Engineer: The target is a DUF2690 domain-containing protein from Bacillales, possibly just one domain of it: MNKKTFFLSLFLLFTGSFTFNLEVFAEDHPYDGKTPSYNNCDGSVETKRSSYLKGPDNSNIGIVELRFSNMCKTAWARITMFKPIVWPWKANAFITRNTDGKRFSCESAGGNGEVLNGQTFCYTPMVYNLDPRTSYASGEYYLPNSDGVFQTRTDSY

The starting design is a 66-residue minibinder: SPQNEDDPAFRALMLPLAKEQLQDLKQMYAKALAKEAAGDGEATKTVKLLKKMMKLSEDYIKFLEQ

The two are predicted to dock like this:
Amino acid sequence: MNKKTFFLSLFLLFTGSFTFNLEVFAEDHPYDGKTPSYNNCDGSVETKRSSYLKGPDNSNIGIVELRFSNMCKTAWARITMFKPIVWPWKANAFITRNTDGKRFSCESAGGNGEVLNGQTFCYTPMVYNLDPRTSYASGEYYLPNSDGVFQTRTDSY
Amino acid sequence: SPQNEDDPAFRALMLPLAKEQLQDLKQMYAKALAKEAAGDGEATKTVKLLKKMMKLSEDYIKFLEQ
């Protein structure tokens, strides 16, 4: 048996190992969780979807927007209350990517915190949203220790 | 605690809003009481929560009026 045949077998094992290192397609993107101002992404923004938040008397008390950066192909949520929040009420917004379930709130790192007493709005960090990804925005106006008393969500974009 | 509580301009802004909110809580409370009286056992939790929130709202209004 030739020593050359042994070397060829060992070489094929090393090349076989390299050929099985498939790059895993990751849903994660460097823009995921970044504040909307990161890399000037909020410099060119459109609202792609919106939904009114209804209050106790079924009047419009705020709006939830799915904001989109054409520059960065990112999406985030913003909630705007039409009157300042009065303690003990709070408001929050959420961005959810449908393709992998990635979800951030205004309280996530990269957001500006939930809407508290005397404030009117908050925003979430971004998710990358280049096609075929889709996302939706949602929002809540609630009392402490309750599950979202008033809530809405947008259609996906 | 509410922020900017020492600022008279902030208190003047917030006081009418807090009074409006208390009226909304009272309406929600009355509706929850009616549901409880009609046999909706799930309304009991809502009645208890709203009673607590109305008390907090009343106390905040007293603070804003000082």
């Amino acid at each position: 048996m030739n020593k050359k045949t042994f070397f060829l077998s060992l070489f094929l094992l090393f090349t076989g190992s390299f050929t099985f290192n498939l790059e895993v397609f990751a849903e994660d993107h460097p823009y995921d969780g970044k504040t909307p101002s990161y890399n000037n992404c909020d410099g060119s923004v459109e609202t792609k979807r919106s939904s009114y938040l209804k209050g106790p008397d079924n009047s419009n008390i705020g709006i939830v927007e799915l904001r989109f950066s054409n520059m960065c192909k990112t999406a985030w949520a913003r909630i705007t209350m039409f009157k300042p929040i009065v303690w003990p009420w709070k408001a929050n917004a959420f961005i959810t990517r449908n393709t992998d379930g990635k979800r951030f709130s205004c309280e996530s790192a990269g957001g500006n915190g939930e809407v508290l007493n005397g404030q009117t709005f908050c925003y979430t960090p971004m998710v990358y949203n280049l096609d075929p990804r889709t996302s939706y925005a949602s929002g809540e106006y609630y009392l402490p220790n309750s599950d979202g008393v008033f809530q809405t969500r947008t259609d996906s974009y | 605690s509410p922020q900017n509580e020492d600022d008279p301009a902030f208190r003047a802004l917030m006081l009418p809003l807090a009074k409006e909110q208390l009226q909304d809580l009272k309406q929600m409370y009355a509706k929850a009481l009616a549901k409880e009286a009609a046999g909706d056992g799930e309304a009991t939790k809502t009645v208890k929560l709203l009673k607590k929130m109305m008390k907090l709202s009343e106390d905040y209004i007293k603070f804003l009026e000082q």

Where does it sit?

Analyst: Mostly against target loops: P56 and D57, the largely hydrophobic stretch from K83 to W89, N117, G118, L143 and S146. The target's strands contribute Y141 and F150, and the binder meets this site with two helices. All structures and outcomes here are computed, and none has been measured in an experiment.

Engineer: Each mutant is compared with the baseline, the best design so far. What happens with P2N and L25Y?

Analyst: Predicted affinity rises, and this mutant becomes the baseline. In helix 1, L25 has no stable partner, whereas Y25 hydrogen-bonds to target W89. Loop residue 2 leaves target W87 and only grazes target N117, while binder M28 loses target P56. Tyrosine's reach and hydroxyl plausibly explain the gain, though neither substitution appears alone.

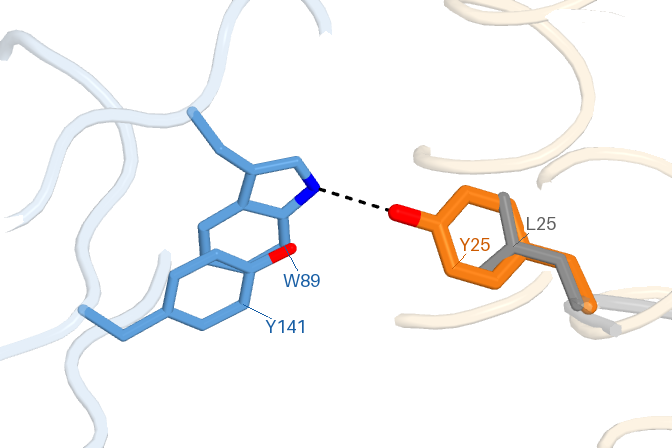
L25Y near target W89 and Y141, with the old binder laid onto the new pose, the old side chain gray, the new one orange and target residues blue. Only one of the repeated predictions is pictured each time, with dashes for its possible hydrogen bonds; the discussion ignores those that don't recur across predictions.

Engineer: How about N2T, M14H and T46L?

Analyst: The modelled interaction gets weaker, so the baseline stays. M14 in helix 1 lies against target V86, N117 and G118, but histidine keeps only N117. Binder T2, E5 and F10 also lose that asparagine. In helix 2, L46 gains firmer contact with target P56. Flexible, nonpolar methionine may fit its patch better than a polar ring, but the substitutions cannot be separated.

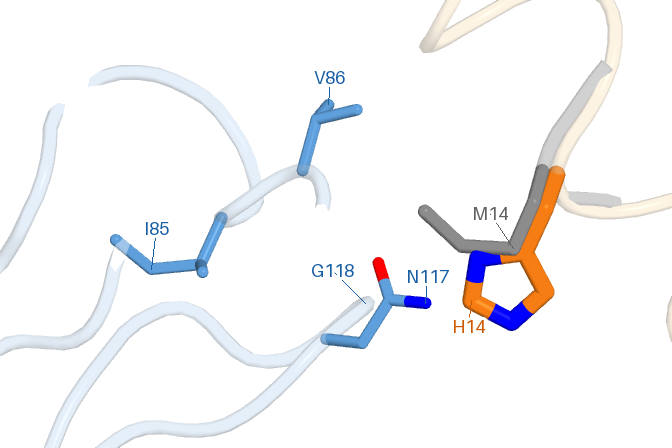
M14H beside target I85, V86, N117 and G118.

Engineer: And L13K?

Analyst: Predicted binding is essentially unchanged, and leucine stays. This helix 1 position has no lasting target contact, and lysine merely brushes target G118, so it probably has room for a charge.

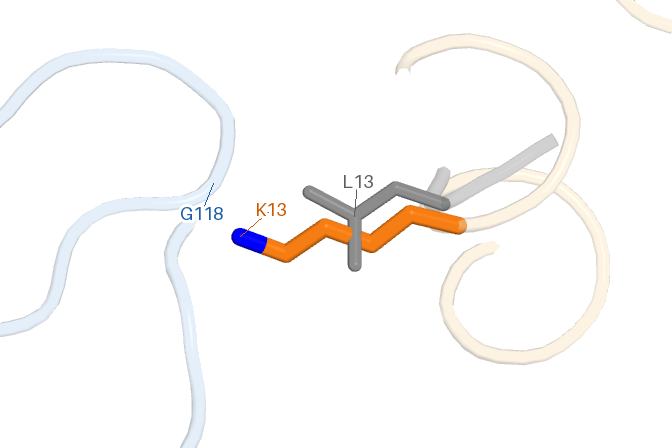
L13K near target G118.

Engineer: What does F10Q do?

Analyst: Predicted affinity holds level, leaving the baseline as it is. The ring of F10 in helix 1 rests against target N117, which glutamine hardly reaches. That packing seems to contribute little.

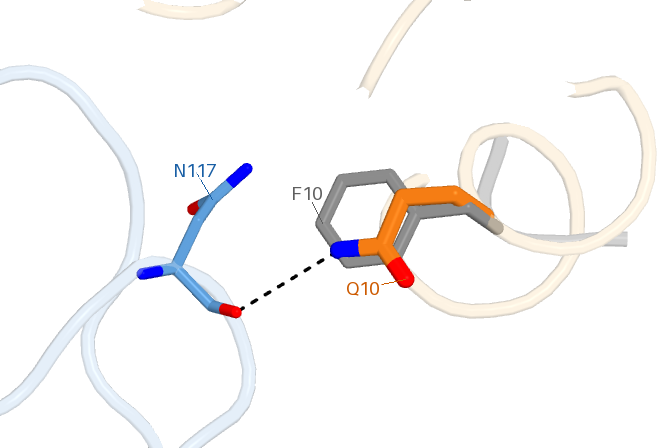
F10Q beside target N117.

Engineer: Take F10H, E20F and L56M together.

Analyst: They are predicted to destabilize the complex and are dropped. Binder H10 still meets target N117, but E20F in helix 1 removes a salt bridge to target K83 with nothing in return. In helix 2, L56M keeps target P88 and trades target W87 for L143. Either loss could matter, and this mutant cannot distinguish them.

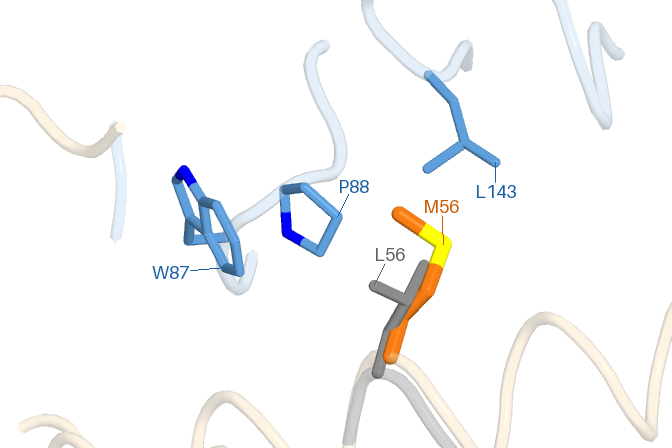
L56M among target W87, P88 and L143.

Engineer: What about L17S with Q21T?

Analyst: This mutant is expected to be a much weaker binder and is set aside. In helix 1, L17 leans on target P84 and Q21 on target V86, and the shorter replacements scarcely reach that loop. Binder E5 also loses its hydrogen bond to target N117. Binder Y25 gains one to target Y141, and binder M28 and L50 meet target P56, without making up the difference. I infer that the hydrophobic loop needs covering by longer side chains.

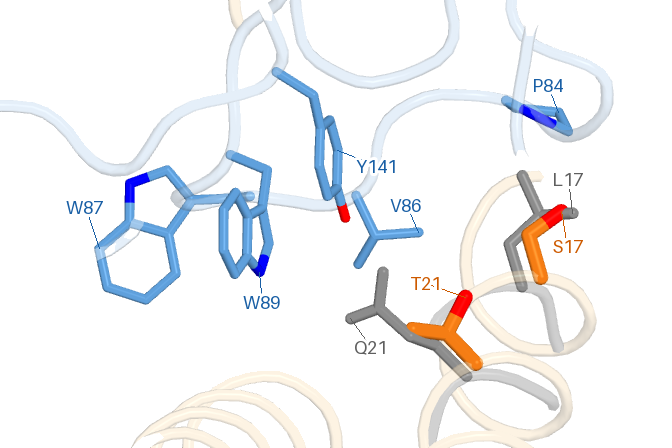
Q21T and L17S with target P84, V86, W87, W89 and Y141.

Engineer: And the charge reversal E20R?

Analyst: The modelled interaction is about as strong as before, so glutamate stays. The salt bridge to target K83 gives way to neighbouring positive charges, which would ordinarily repel. The bridge therefore looks dispensable, and its loss is a doubtful explanation for the E20F mutant.

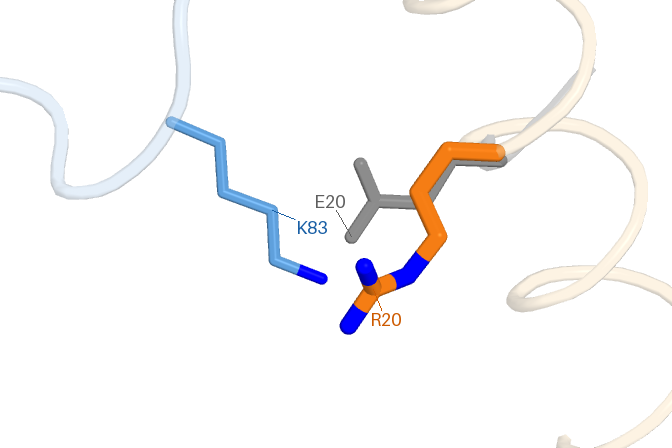
E20R beside target K83.

Engineer: How does F10L fare?

Analyst: Predicted affinity barely moves, and the baseline keeps phenylalanine. Leucine loses touch with target N117, as does binder E5, while binder Q3 settles against target W87. As with glutamine, an aromatic ring seems optional here.

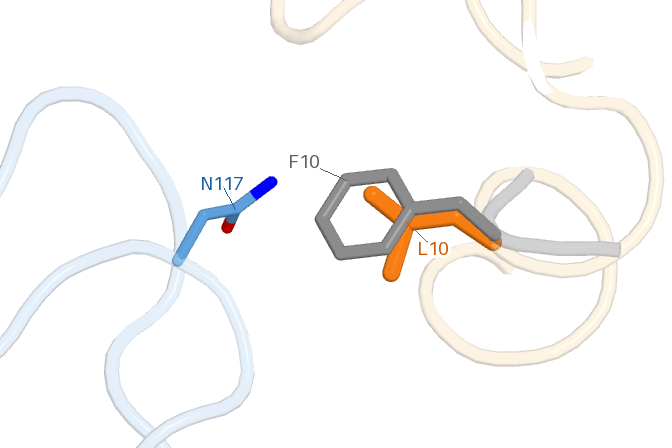
F10L near target N117.

Engineer: What comes of E5L, M28I and S57A?

Analyst: They are predicted to strengthen binding, and all enter the baseline. Loop residue 5 exchanges its hydrogen bond to target N117 for a glancing contact. Residue 28 in helix 1 lies against target D57 either way, and residue 57 in helix 2 has no regular partner. Binder L50 now meets target P56. That packing may help, as may alanine's preference for helices, but no substitution can be singled out.

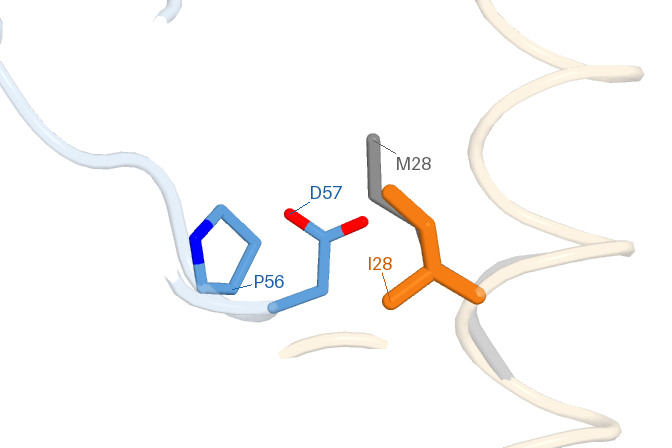
M28I beside target P56 and D57.

Engineer: Then K19R, I28M and T46L?

Analyst: Predicted binding stays about the same, so none is kept. Residue 19 in helix 1 remains clear of the target. Binder M28 keeps target D57 and, along with binder L46, reaches target P56, which binder L50 leaves. The proline apparently just changes partners.

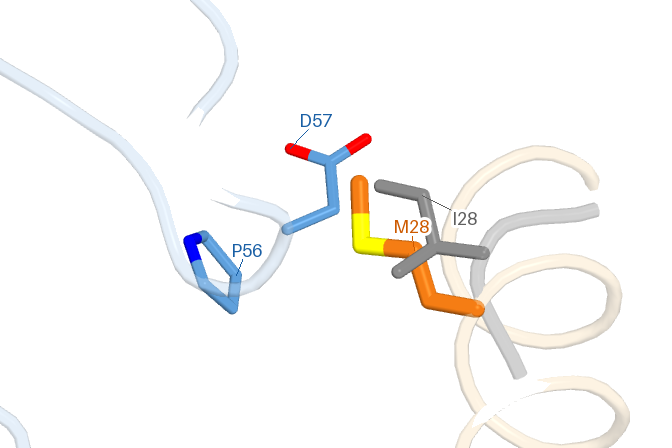
I28M beside target P56 and D57.

Engineer: What about A18W, Q21M and M53V?

Analyst: Predicted affinity falls sharply, and the baseline stands. This mutant has no reliable pose, so its contacts are unknown. Beforehand, A18 in helix 1 skims target V86, binder Q21 rests on it, and M53 in helix 2 spans target P56 and W89. Tryptophan might crowd the loop and valine might leave a gap, but both ideas are conjecture.

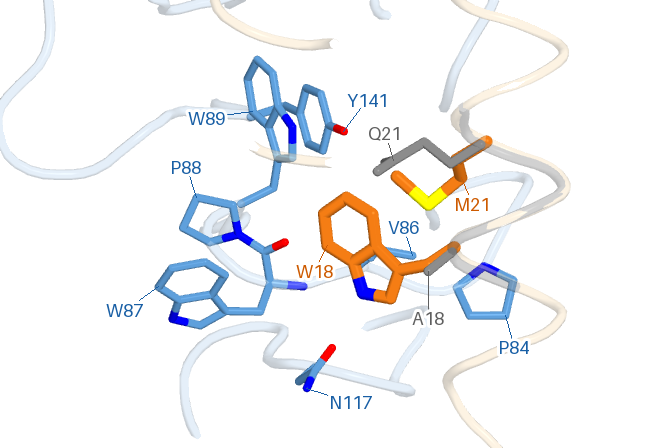
A18W and Q21M laid onto the earlier design's pose, with target P84, V86 to W89, N117 and Y141.

Engineer: And T46V alone?

Analyst: The modelled interaction shows no real change, so threonine stays. Both of these similarly shaped side chains only graze target P56, suggesting that the hydroxyl matters little.

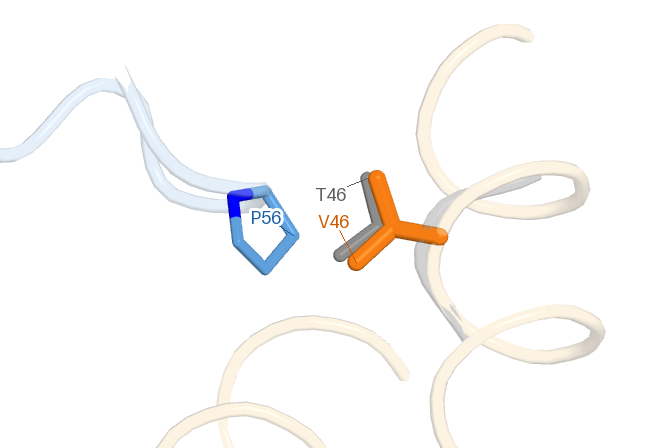
T46V near target P56.

Engineer: How do N4L and A18V do?

Analyst: The pair is predicted to weaken binding and is discarded. Loop residue 4 loses its faint contact with target N117, while binder V18 presses more fully against target V86. Binder L56 loses target P88 and L143, the latter passing to binder M53. Extra bulk at 18 may nudge helix 2 out of place, which would fit the A18W mutant, though neither isolates that position.

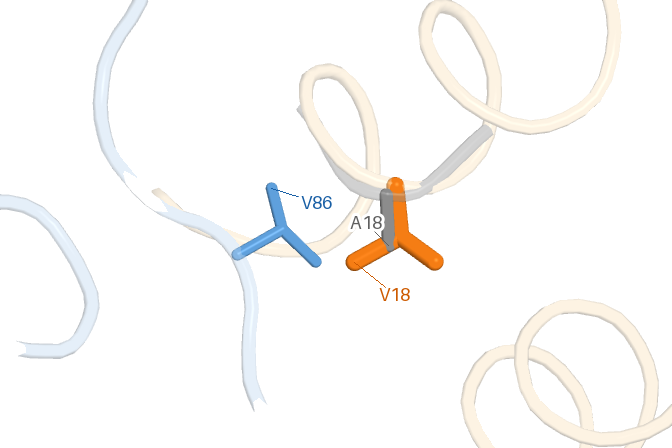
A18V beside target V86.

Engineer: What does P16R do?

Analyst: This mutant is expected to be a stronger binder and becomes the baseline. The contacts do not explain why: neither residue steadily meets the target, and binder E20 loses its salt bridge to target K83. Proline lacks the backbone NH that a helix uses for hydrogen bonding, so replacing it may steady helix 1.

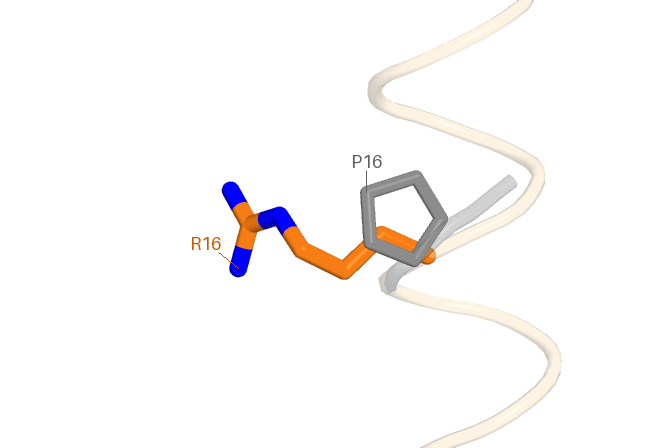
P16R, with no target residue close enough to be drawn.

Engineer: What about I28H, T46M and K52F?

Analyst: The modelled interaction gets far weaker, so the baseline is retained. The pose shifts, and binder residue 28 leaves target P56 and D57 to hydrogen-bond with the backbone of target V45. Binder M46 has no partner, and K52F in helix 2 swaps a hydrogen bond to target S146 for packing against target F82. Binder D24, L49 and L50 lose target K83, F150 and P56, respectively. The new contacts seem a poor exchange for the original seating, whichever substitution causes the move.

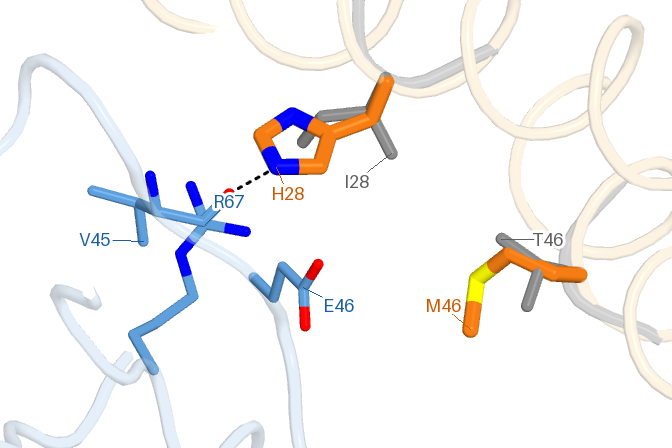
I28H and T46M near target V45, E46 and R67, with the old binder laid onto the new pose.

Engineer: And L56E?

Analyst: Predicted affinity is roughly unchanged, and leucine stays. Glutamate still lies against target P88 and L143, perhaps using its nonpolar stem while the charge faces water. Binder M53 gains target P56, and binder K52 loses its hydrogen bond to target S146, so that bond appears nonessential.

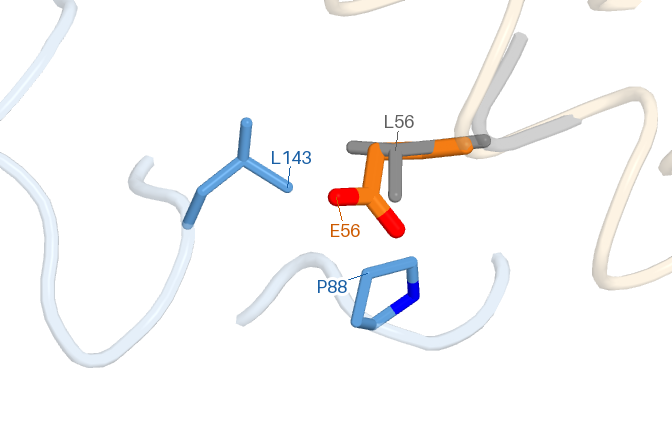
L56E beside target P88 and L143.

Engineer: Which design is best overall?

Analyst: The one carrying P2N, E5L, P16R, L25Y, M28I and S57A. It is expected to be a much stronger binder than the start, and its interface is modelled with confidence: SNQNLDDPAFRALMLRLAKEQLQDYKQIYAKALAKEAAGDGEATKTVKLLKKMMKLAEDYIKFLEQ

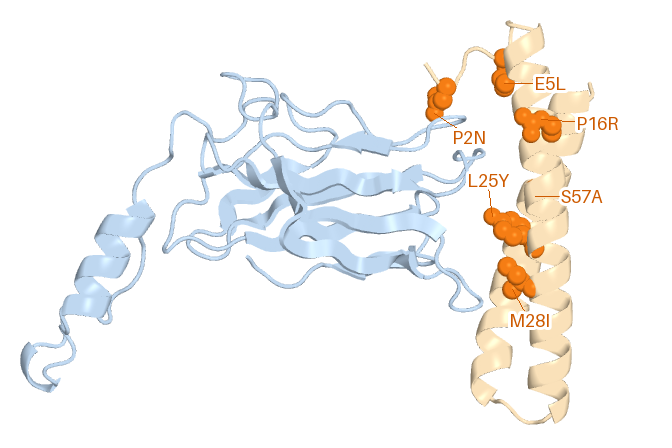
The final complex, with the target pale blue, the binder pale orange and side chains that differ from the start as orange spheres.

Engineer: So what does this target want from a binder?

Analyst: The predictions favor broad cover of its hydrophobic loop. In helix 1, that means nonpolar M14 over target V86, N117 and G118, L17 on target P84, and a side chain as long as Q21 on target V86. Binder Y25 offers a hydrogen bond to target W89, binder D24 pairs with target K83, and isoleucine or methionine at 28 meets target P56 and D57.

Helix 2 supplies large, mostly nonpolar side chains: L49 on target F150, L50 on target P56, M53 on target W89, and Y60 on target V86 and W87, with a hydrogen bond to target N117. Binder position 56 covers target P88 and L143 with either leucine or glutamate, while binder positions 10, 13, 20 and 46 each accept some change.

The predictions favor arginine over proline at binder position 16. They argue against shortening 17 and 21 together, enlarging 18, or placing histidine at 14 or 28, although those warnings all come from combined substitutions.